# A nanobody against a WGR domain-containing protein

A tryptophan lies on a strand of our target, a WGR domain-containing protein from Streptosporangiaceae. A helix carrying arginine and glutamate runs beside it, and a proline-containing loop and the chain's tail extend the site. What should a nanobody put against this surface? All structures and binding outcomes here are computational estimates, and none has been measured.

Target sequence: MVRAIGWELHYRDASANSNKVYRVIVTHRLLITNYAKYGALGQFQFQALPSLAQVRDRAVRITTEKERKGYRASRPVTEFEIALDDYSEVCDGDQGVQRHVRQRILDNLLAAAPELTHD

Starting nanobody: EVQLVESGGGLVQAGGSLRLSCAASGSTVSTNFTGWYRQAPGKQRVVVASITPGGSPGYSNSVKGRFTISRDNAKNTVYLQMNSLKPEDTAVYYCWLFDELFNKYWGQGTQVTVSS

This is the structural model for those sequences.
Amino acid sequence: MVRAIGWELHYRDASANSNKVYRVIVTHRLLITNYAKYGALGQFQFQALPSLAQVRDRAVRITTEKERKGYRASRPVTEFEIALDDYSEVCDGDQGVQRHVRQRILDNLLAAAPELTHD
Amino acid sequence: EVQLVESGGGLVQAGGSLRLSCAASGSTVSTNFTGWYRQAPGKQRVVVASITPGGSPGYSNSVKGRFTISRDNAKNTVYLQMNSLKPEDTAVYYCWLFDELFNKYWGQGTQVTVSS
């Protein structure tokens, strides 16, 4: 299992019929983003970066840009785990990652316990 | 060394209010993810609120509308305003912080007891 930290931003504008979510997941050297209509699997991007510091910097900048556009946090920041096999499959940022792997990562984020109890 | 010190807990009747404070040192509240979790007797710790570095608060469903997380960047302090308290809110409350490498820190906690 690989430690991950994720958060979710929600944008809703009823006058524009817009109801969408943006999710950011950070782990070791991998940045995962997910953009979706509310309730849908949406699109994933997987980006390997040279360091955890660079992953964090880019994750925070993306989050701040979305917040400026009217996205607001929808849930608390969450610690969770990604299966090692799933992490290995997505670590090159390949858009060909199978739908089941993307769905498992998302399910783990959305179902995760609020904090680590094993540290 | 990162240190977090929670205060403001106590005994309060249902429907009452408390304000918790979390003074941080050794790391910066304004540039990091911070938040609160609580642990009720015999239960696992659960996250109740967080703030992103950009200032967006997030809440668990159990406290949404009743609790407000905030921060004072000049004092390097995080707050949790707890209104309309219920006996189910009885727990030790811990503030937490993720540093620049996502290392997690939390303090020794502050007890909140809500009587019926």

Numbering runs sequentially along each chain, without an antibody scheme. At the start, the nanobody's Phe33 (CDR1) and Phe102 (CDR3) both rest on that tryptophan, the target's Trp7. CDR1 also hydrogen bonds to the target's Arg56, and CDR2 to its Glu67. Every mutation is in the nanobody, and each mutant is compared with the baseline, the best design so far.

## CDR2 and the aromatic contacts

Is predicted binding preserved, improved or reduced following Gly58 to Thr in CDR2 and Phe102 to Tyr in CDR3?

Result: Reduced. Thr58 reaches the target's Ala73, Ser74 and Leu116, but Tyr102 leaves Trp7 and meets Leu52. The nanobody shifts, and its Ser50 loses a hydrogen bond to the target's Val77 backbone. A hydroxyl may suit the greasy Trp7 patch poorly, though either mutation could be responsible.

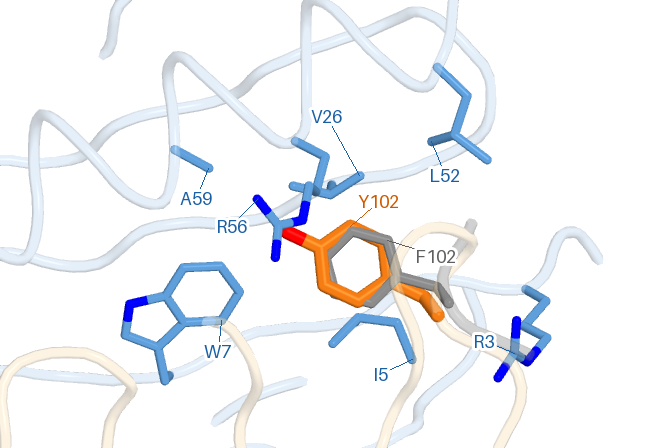
Phe102 to Tyr, with the old side chain gray, the new one orange, and target residues including Ile5, Trp7, Val26 and Arg56 blue. Here and below, any dashes link polar atoms that lie close in one sampled model; some don't hold up in repeat predictions, and the text doesn't count them.

True or false: Thr52 to Ile in CDR2 would boost predicted affinity.

Result: False; it goes down. Threonine hydrogen bonds to the target's Glu67, whereas isoleucine can only lie against Glu67 and Thr63. Covering a carboxylate while removing its polar partner is a likely cost.

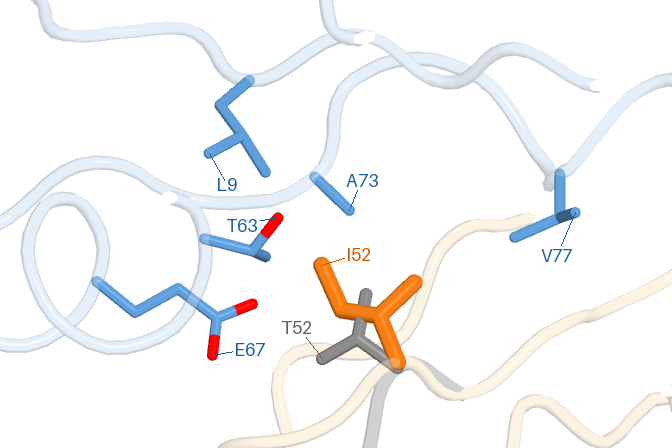
Thr52 to Ile near the target's Thr63 and Glu67.

Does Ser50 to Asn in CDR2 compromise modelled recognition of the target?

Result: No, recognition improves, and this mutant becomes the baseline. Position 50 gives up the target's Val77, keeps Pro76 and reaches Leu116. The nanobody resettles, losing the salt bridge from its Lys104 to the target's Glu79, while its Tyr59 backbone forms hydrogen bonds with Thr117 in the target's tail. The benefit may come from this new seating.

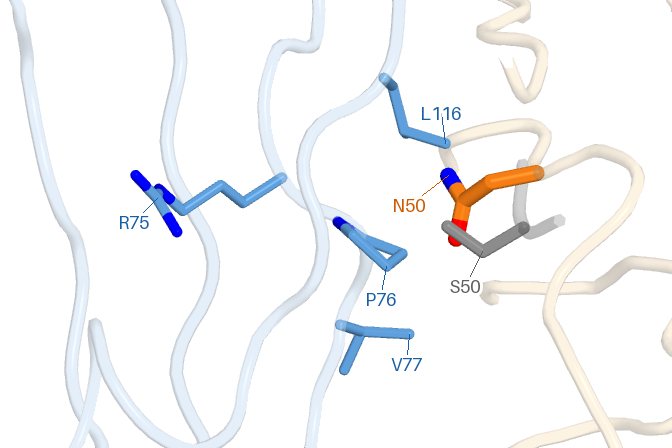
Ser50 to Asn beside the target's Pro76, Val77 and Leu116.

What consequence do Phe33 to Leu in CDR1 and Phe102 to Val in CDR3 have for predicted binding?

Result: It becomes much weaker. Leu33 still meets the target's Trp7 and Val77 and adds Ile5. Val102, however, touches only Leu52, where phenylalanine covered Ile5, Trp7, Val26 and Arg56 and made a backbone hydrogen bond to Arg3. The smaller side chains probably underfill this surface, although we cannot divide the blame.

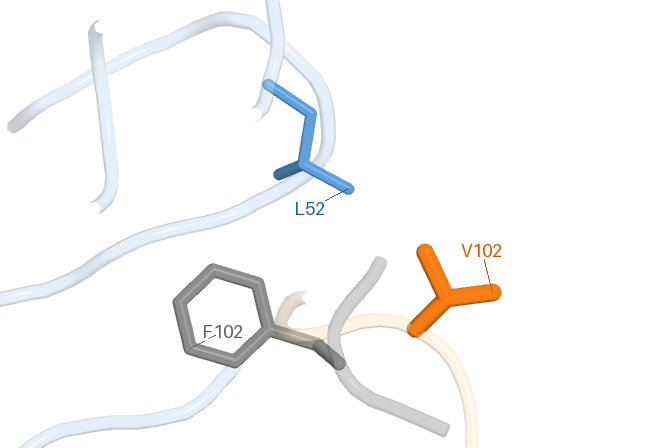
Phe102 to Val with the target's Leu52, the old nanobody overlaid on the new pose.

## The rim and the target's tail

Is modelled binding preserved, improved or reduced following Ser56 to Gly in CDR2?

Result: Preserved, and the baseline keeps serine. Serine lies against the target's Glu67, which glycine only grazes. That contact appears to contribute little.

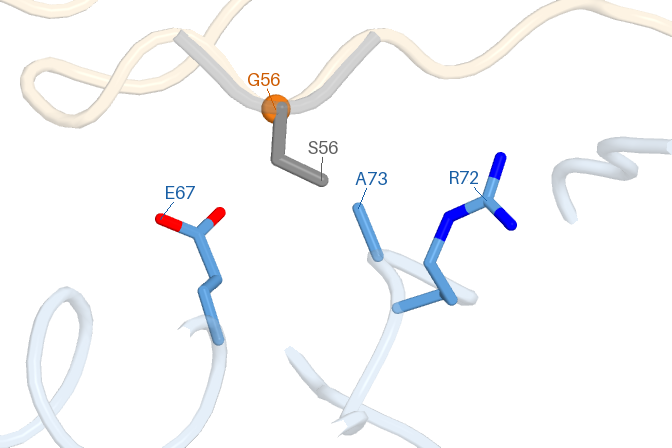
Ser56 to Gly near the target's Glu67, Arg72 and Ala73.

True or false: Leu101 to Phe in CDR3 would raise computed affinity.

Result: False; it stays about level, so leucine remains. Leucine rests on the target's Leu52, but the larger ring hardly reaches it. Extra hydrophobic area probably helps only if it gets buried.

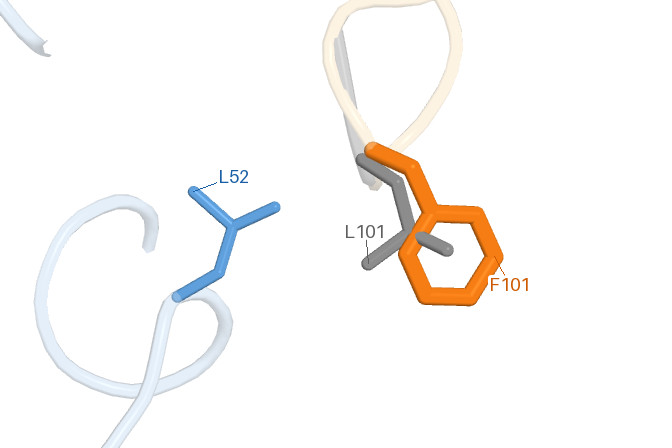
Leu101 to Phe with the target's Leu52.

Does Tyr59 to Lys in CDR2 compromise predicted recognition?

Result: No, recognition improves, and Lys59 joins Asn50 in the baseline. The backbone-to-backbone hydrogen bond with the target's Thr117 survives. Lysine also lies along Thr117 and forms a salt bridge with Asp119, to which the nanobody's Gly65 backbone now hydrogen bonds. A flexible, positive side chain seems well matched to this acidic tail.

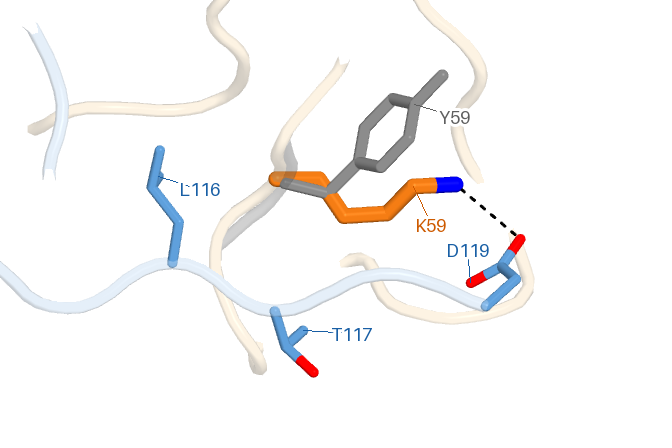
Tyr59 to Lys beside the target's Leu116, Thr117 and Asp119.

What does Asn50 to Trp in CDR2 do to expected binding?

Result: It becomes much weaker. Asparagine touches the target's Pro76, while tryptophan spreads over Ala73, Arg75, Pro76 and Leu116. Meanwhile the nanobody's Lys59 loses its salt bridge, and its Val47 leaves the target's Pro114. The bulky ring may wedge the tail away, so more local contact can mean a poorer interface.

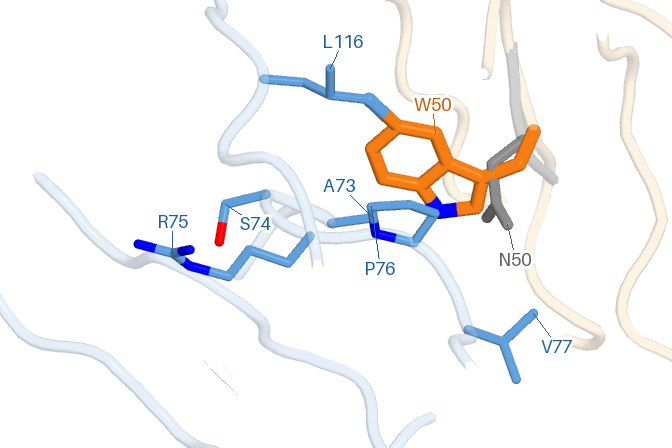
Asn50 to Trp among the target's Ala73, Arg75, Pro76 and Leu116.

## Along the target's helix

Is predicted binding preserved, improved or reduced following Asn32 to Trp in CDR1 and Gly54 to Ser in CDR2?

Result: Greatly reduced. Ser54 gains a hydrogen bond to the target's Glu67 and contact with Thr64. Trp32 rests on Arg56 and Val60 but lacks asparagine's hydrogen bond to Arg56. The nanobody's Thr31 loses its bond to that arginine too, and Phe102 leaves the target's Trp7. These losses plausibly outweigh the gains, though neither mutation is tested alone.

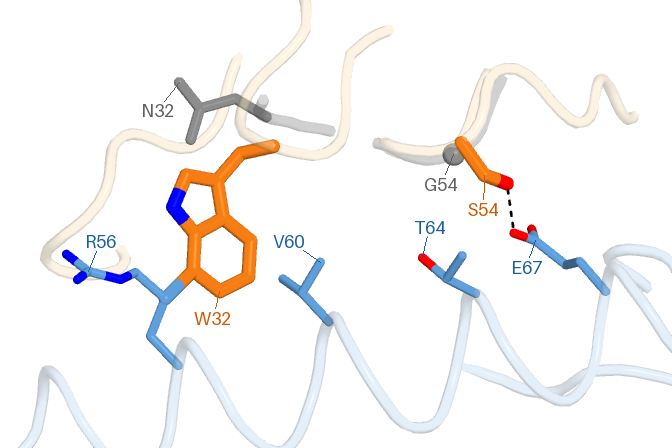
Asn32 to Trp and Gly54 to Ser along the target's Arg56, Val60, Thr64 and Glu67.

True or false: Pro53 to Ile with Gly58 to Phe, both in CDR2, would boost modelled affinity.

Result: False; it falls sharply. Ile53 extends proline's contact with the target's Val60 to Trp7, Ala59 and Thr63. Phe58 covers Ala73 through Pro76 and Leu116, where glycine made little contact. Yet the nanobody's Lys59 loses its backbone bond to the tail, and Val47 loses its tail contacts. Crowding is one possible cause, and losing proline's rigidity another.

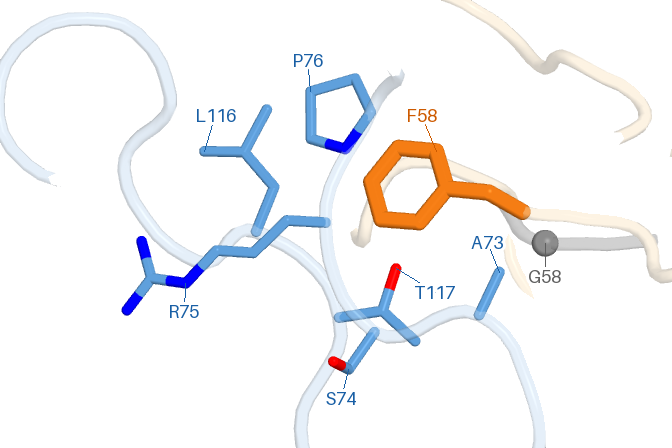
Gly58 to Phe by the target's Ala73 to Pro76, Leu116 and Thr117.

Does Leu101 to Val in CDR3 compromise computed recognition?

Result: No, it is essentially unaffected, and the baseline stands. The shorter valine only brushes the target's Leu52 and Ala53, suggesting that leucine's closer contact with Leu52 is dispensable.

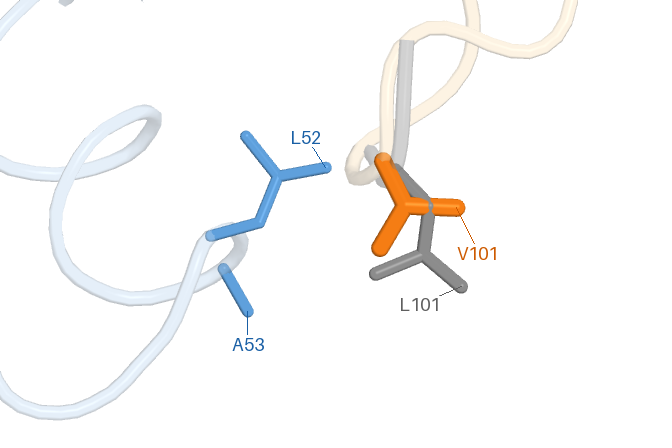
Leu101 to Val near the target's Leu52 and Ala53.

What consequence does Thr31 to Gly in CDR1 have for predicted binding?

Result: Hardly any, and threonine stays. Position 31 hydrogen bonds to the target's Arg56 through its backbone, which glycine can do as well. A backbone contact need not depend on the side chain.

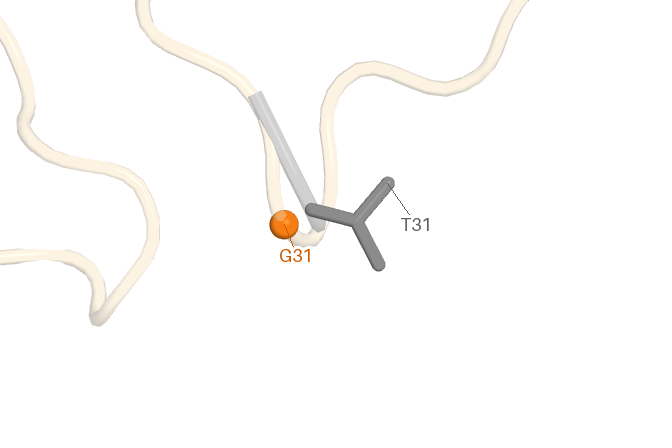
Thr31 to Gly, with no target residue close enough to be drawn.

## Around the target's Trp7 and Val77

Is expected binding preserved, improved or reduced following Phe33 to Tyr in CDR1?

Result: Reduced. Both rings lie on the target's Trp7 and Val77, so the contacts do not explain the drop. The added hydroxyl may be awkward in these largely nonpolar surroundings.

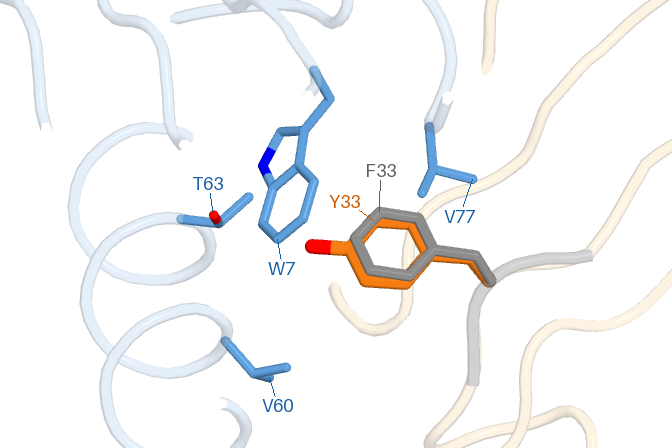
Phe33 to Tyr among the target's Trp7, Val60, Thr63 and Val77.

True or false: Gly58 to His in CDR2 with Trp96 to Leu in CDR3 would boost predicted affinity.

Result: False; it drops a long way. Unlike glycine, His58 hydrogen bonds to the target's Glu67 and Ala73 backbone and touches Arg72. But Leu96 has no lasting contact where tryptophan rested on Val77, and the nanobody's Lys59 no longer lies along the target's Thr117. Lost cover at 96, added bulk at 58, or both could account for it.

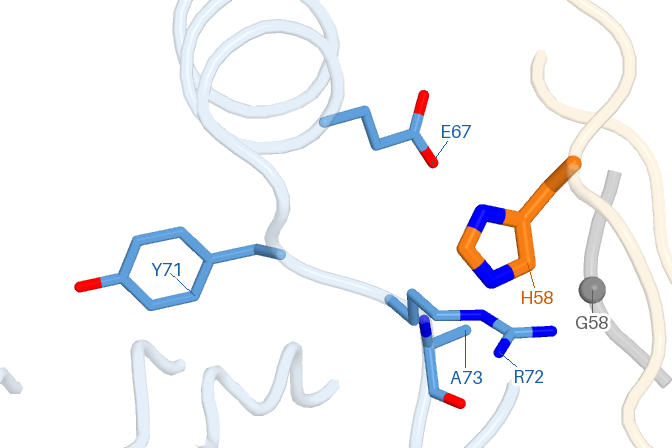
Gly58 to His near the target's Glu67, Arg72 and Ala73, the old nanobody overlaid on the new pose.

Does Leu101 to Tyr in CDR3 compromise modelled recognition?

Result: No, it is about the same, and leucine is kept. Like phenylalanine and valine, tyrosine only skims the target's Leu52. This looks like a tolerant position at the edge of the interface.

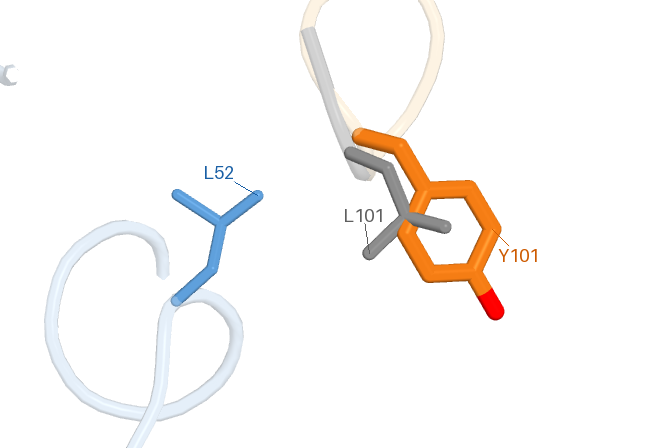
Leu101 to Tyr with the target's Leu52.

What do Thr31 to Ala in CDR1 and Gly58 to Lys in CDR2 do to computed binding?

Result: It becomes much weaker. The model cannot place this mutant reliably, so there are no new contacts to interpret. Since position 31 tolerates glycine, suspicion falls on the long, charged Lys58, though that remains an inference.

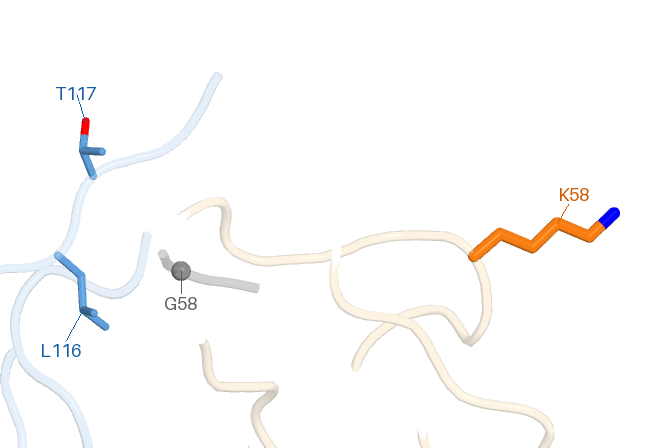
Gly58 to Lys near the target's Leu116 and Thr117, the mutant overlaid on the baseline's pose.

Is predicted binding preserved, improved or reduced following Phe33 to Ile in CDR1?

Result: Greatly reduced. Isoleucine keeps the target's Val77 but loses Trp7, and new backbone hydrogen bonds elsewhere do not make up for it. Together with the tyrosine mutant, this suggests that position 33 needs a ring that is both flat and nonpolar.

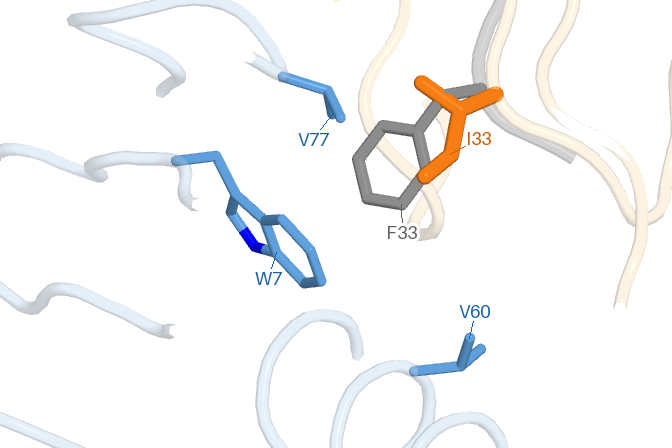
Phe33 to Ile beside the target's Trp7, Val60 and Val77.

True or false: Thr31 to Ser in CDR1 with Phe98 to Thr in CDR3 would raise expected affinity.

Result: False; it goes down. Ser31 keeps the backbone bond to the target's Arg56. Thr98 scarcely reaches Val77, whereas phenylalanine covered Ile5, Val77 and Glu79. Losing that ring is the likelier cause, although it is not tested separately.

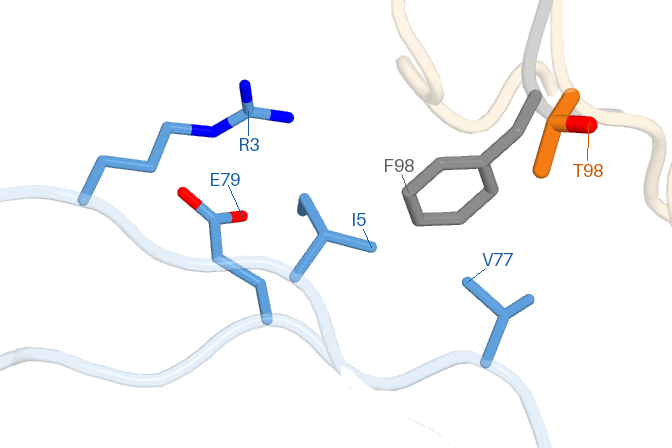
Phe98 to Thr near the target's Ile5, Val77 and Glu79.

Do Asn50 to Ser and Gly58 to Ser, both in CDR2, compromise predicted recognition?

Result: No, recognition improves, and both enter the baseline. Ser50 has only slight contact with the target's Pro76, where asparagine rested. Ser58 adds what glycine lacked, a hydrogen bond to the target's Ala73 backbone and firm contact with Leu116. Two small polar residues may share this space well, but neither can take the credit alone. Asparagine's earlier advantage may have depended on its neighbors.

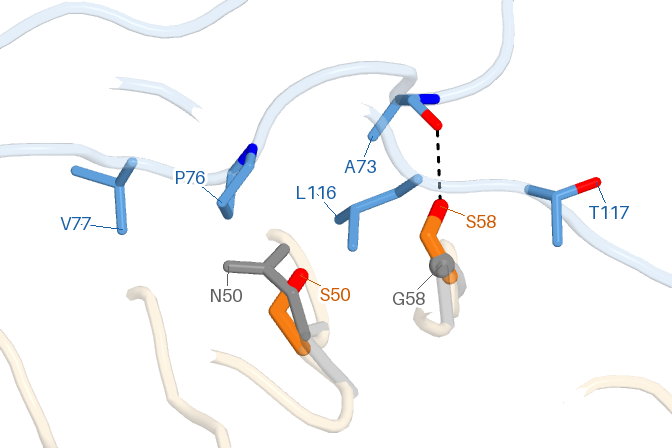
Gly58 to Ser and Asn50 to Ser near the target's Ala73, Pro76 and Leu116.

## What this target wants

That last mutant is the best design, predicted to bind far better than the start, with a confidently modelled interface. Position 50 is serine again, so the net mutations are Gly58 to Ser and Tyr59 to Lys.

Final nanobody: EVQLVESGGGLVQAGGSLRLSCAASGSTVSTNFTGWYRQAPGKQRVVVASITPGGSPSKSNSVKGRFTISRDNAKNTVYLQMNSLKPEDTAVYYCWLFDELFNKYWGQGTQVTVSS

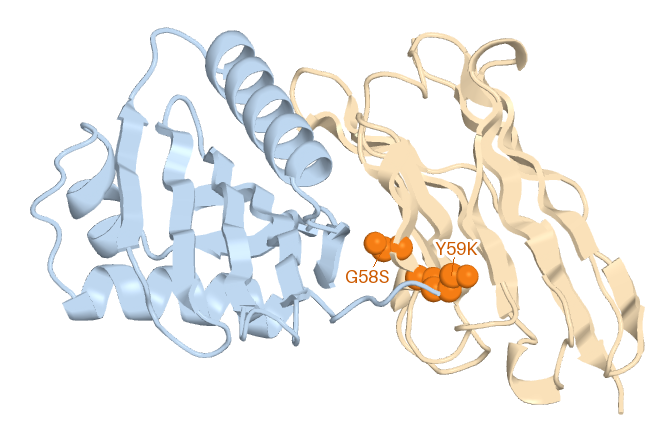
The final complex, with the target pale blue, the nanobody pale orange, and side chains that differ from the start as orange spheres.

The predictions favor an aromatic core over the target's Ile5, Trp7, Val26 and Val77. The evidence is clearest for the nanobody's Phe33, while paired mutations support keeping Phe102, Phe98 and Trp96. Around that core they favor polar partners for the target's charges: Asn32 and the backbone of position 31 for Arg56, Thr52 for Glu67, and Lys59 for Asp119, with its backbone paired to Thr117.

Nanobody positions 50 and 58 appear to want small residues, with serine at both in the best design, while 31, 56 and 101 tolerate the single mutations tried. The predictions argue against trimming the core rings or adding hydroxyls to them, replacing hydrogen-bonding side chains with greasy ones, and putting bulk into CDR2 where it may cost the hold on the target's tail.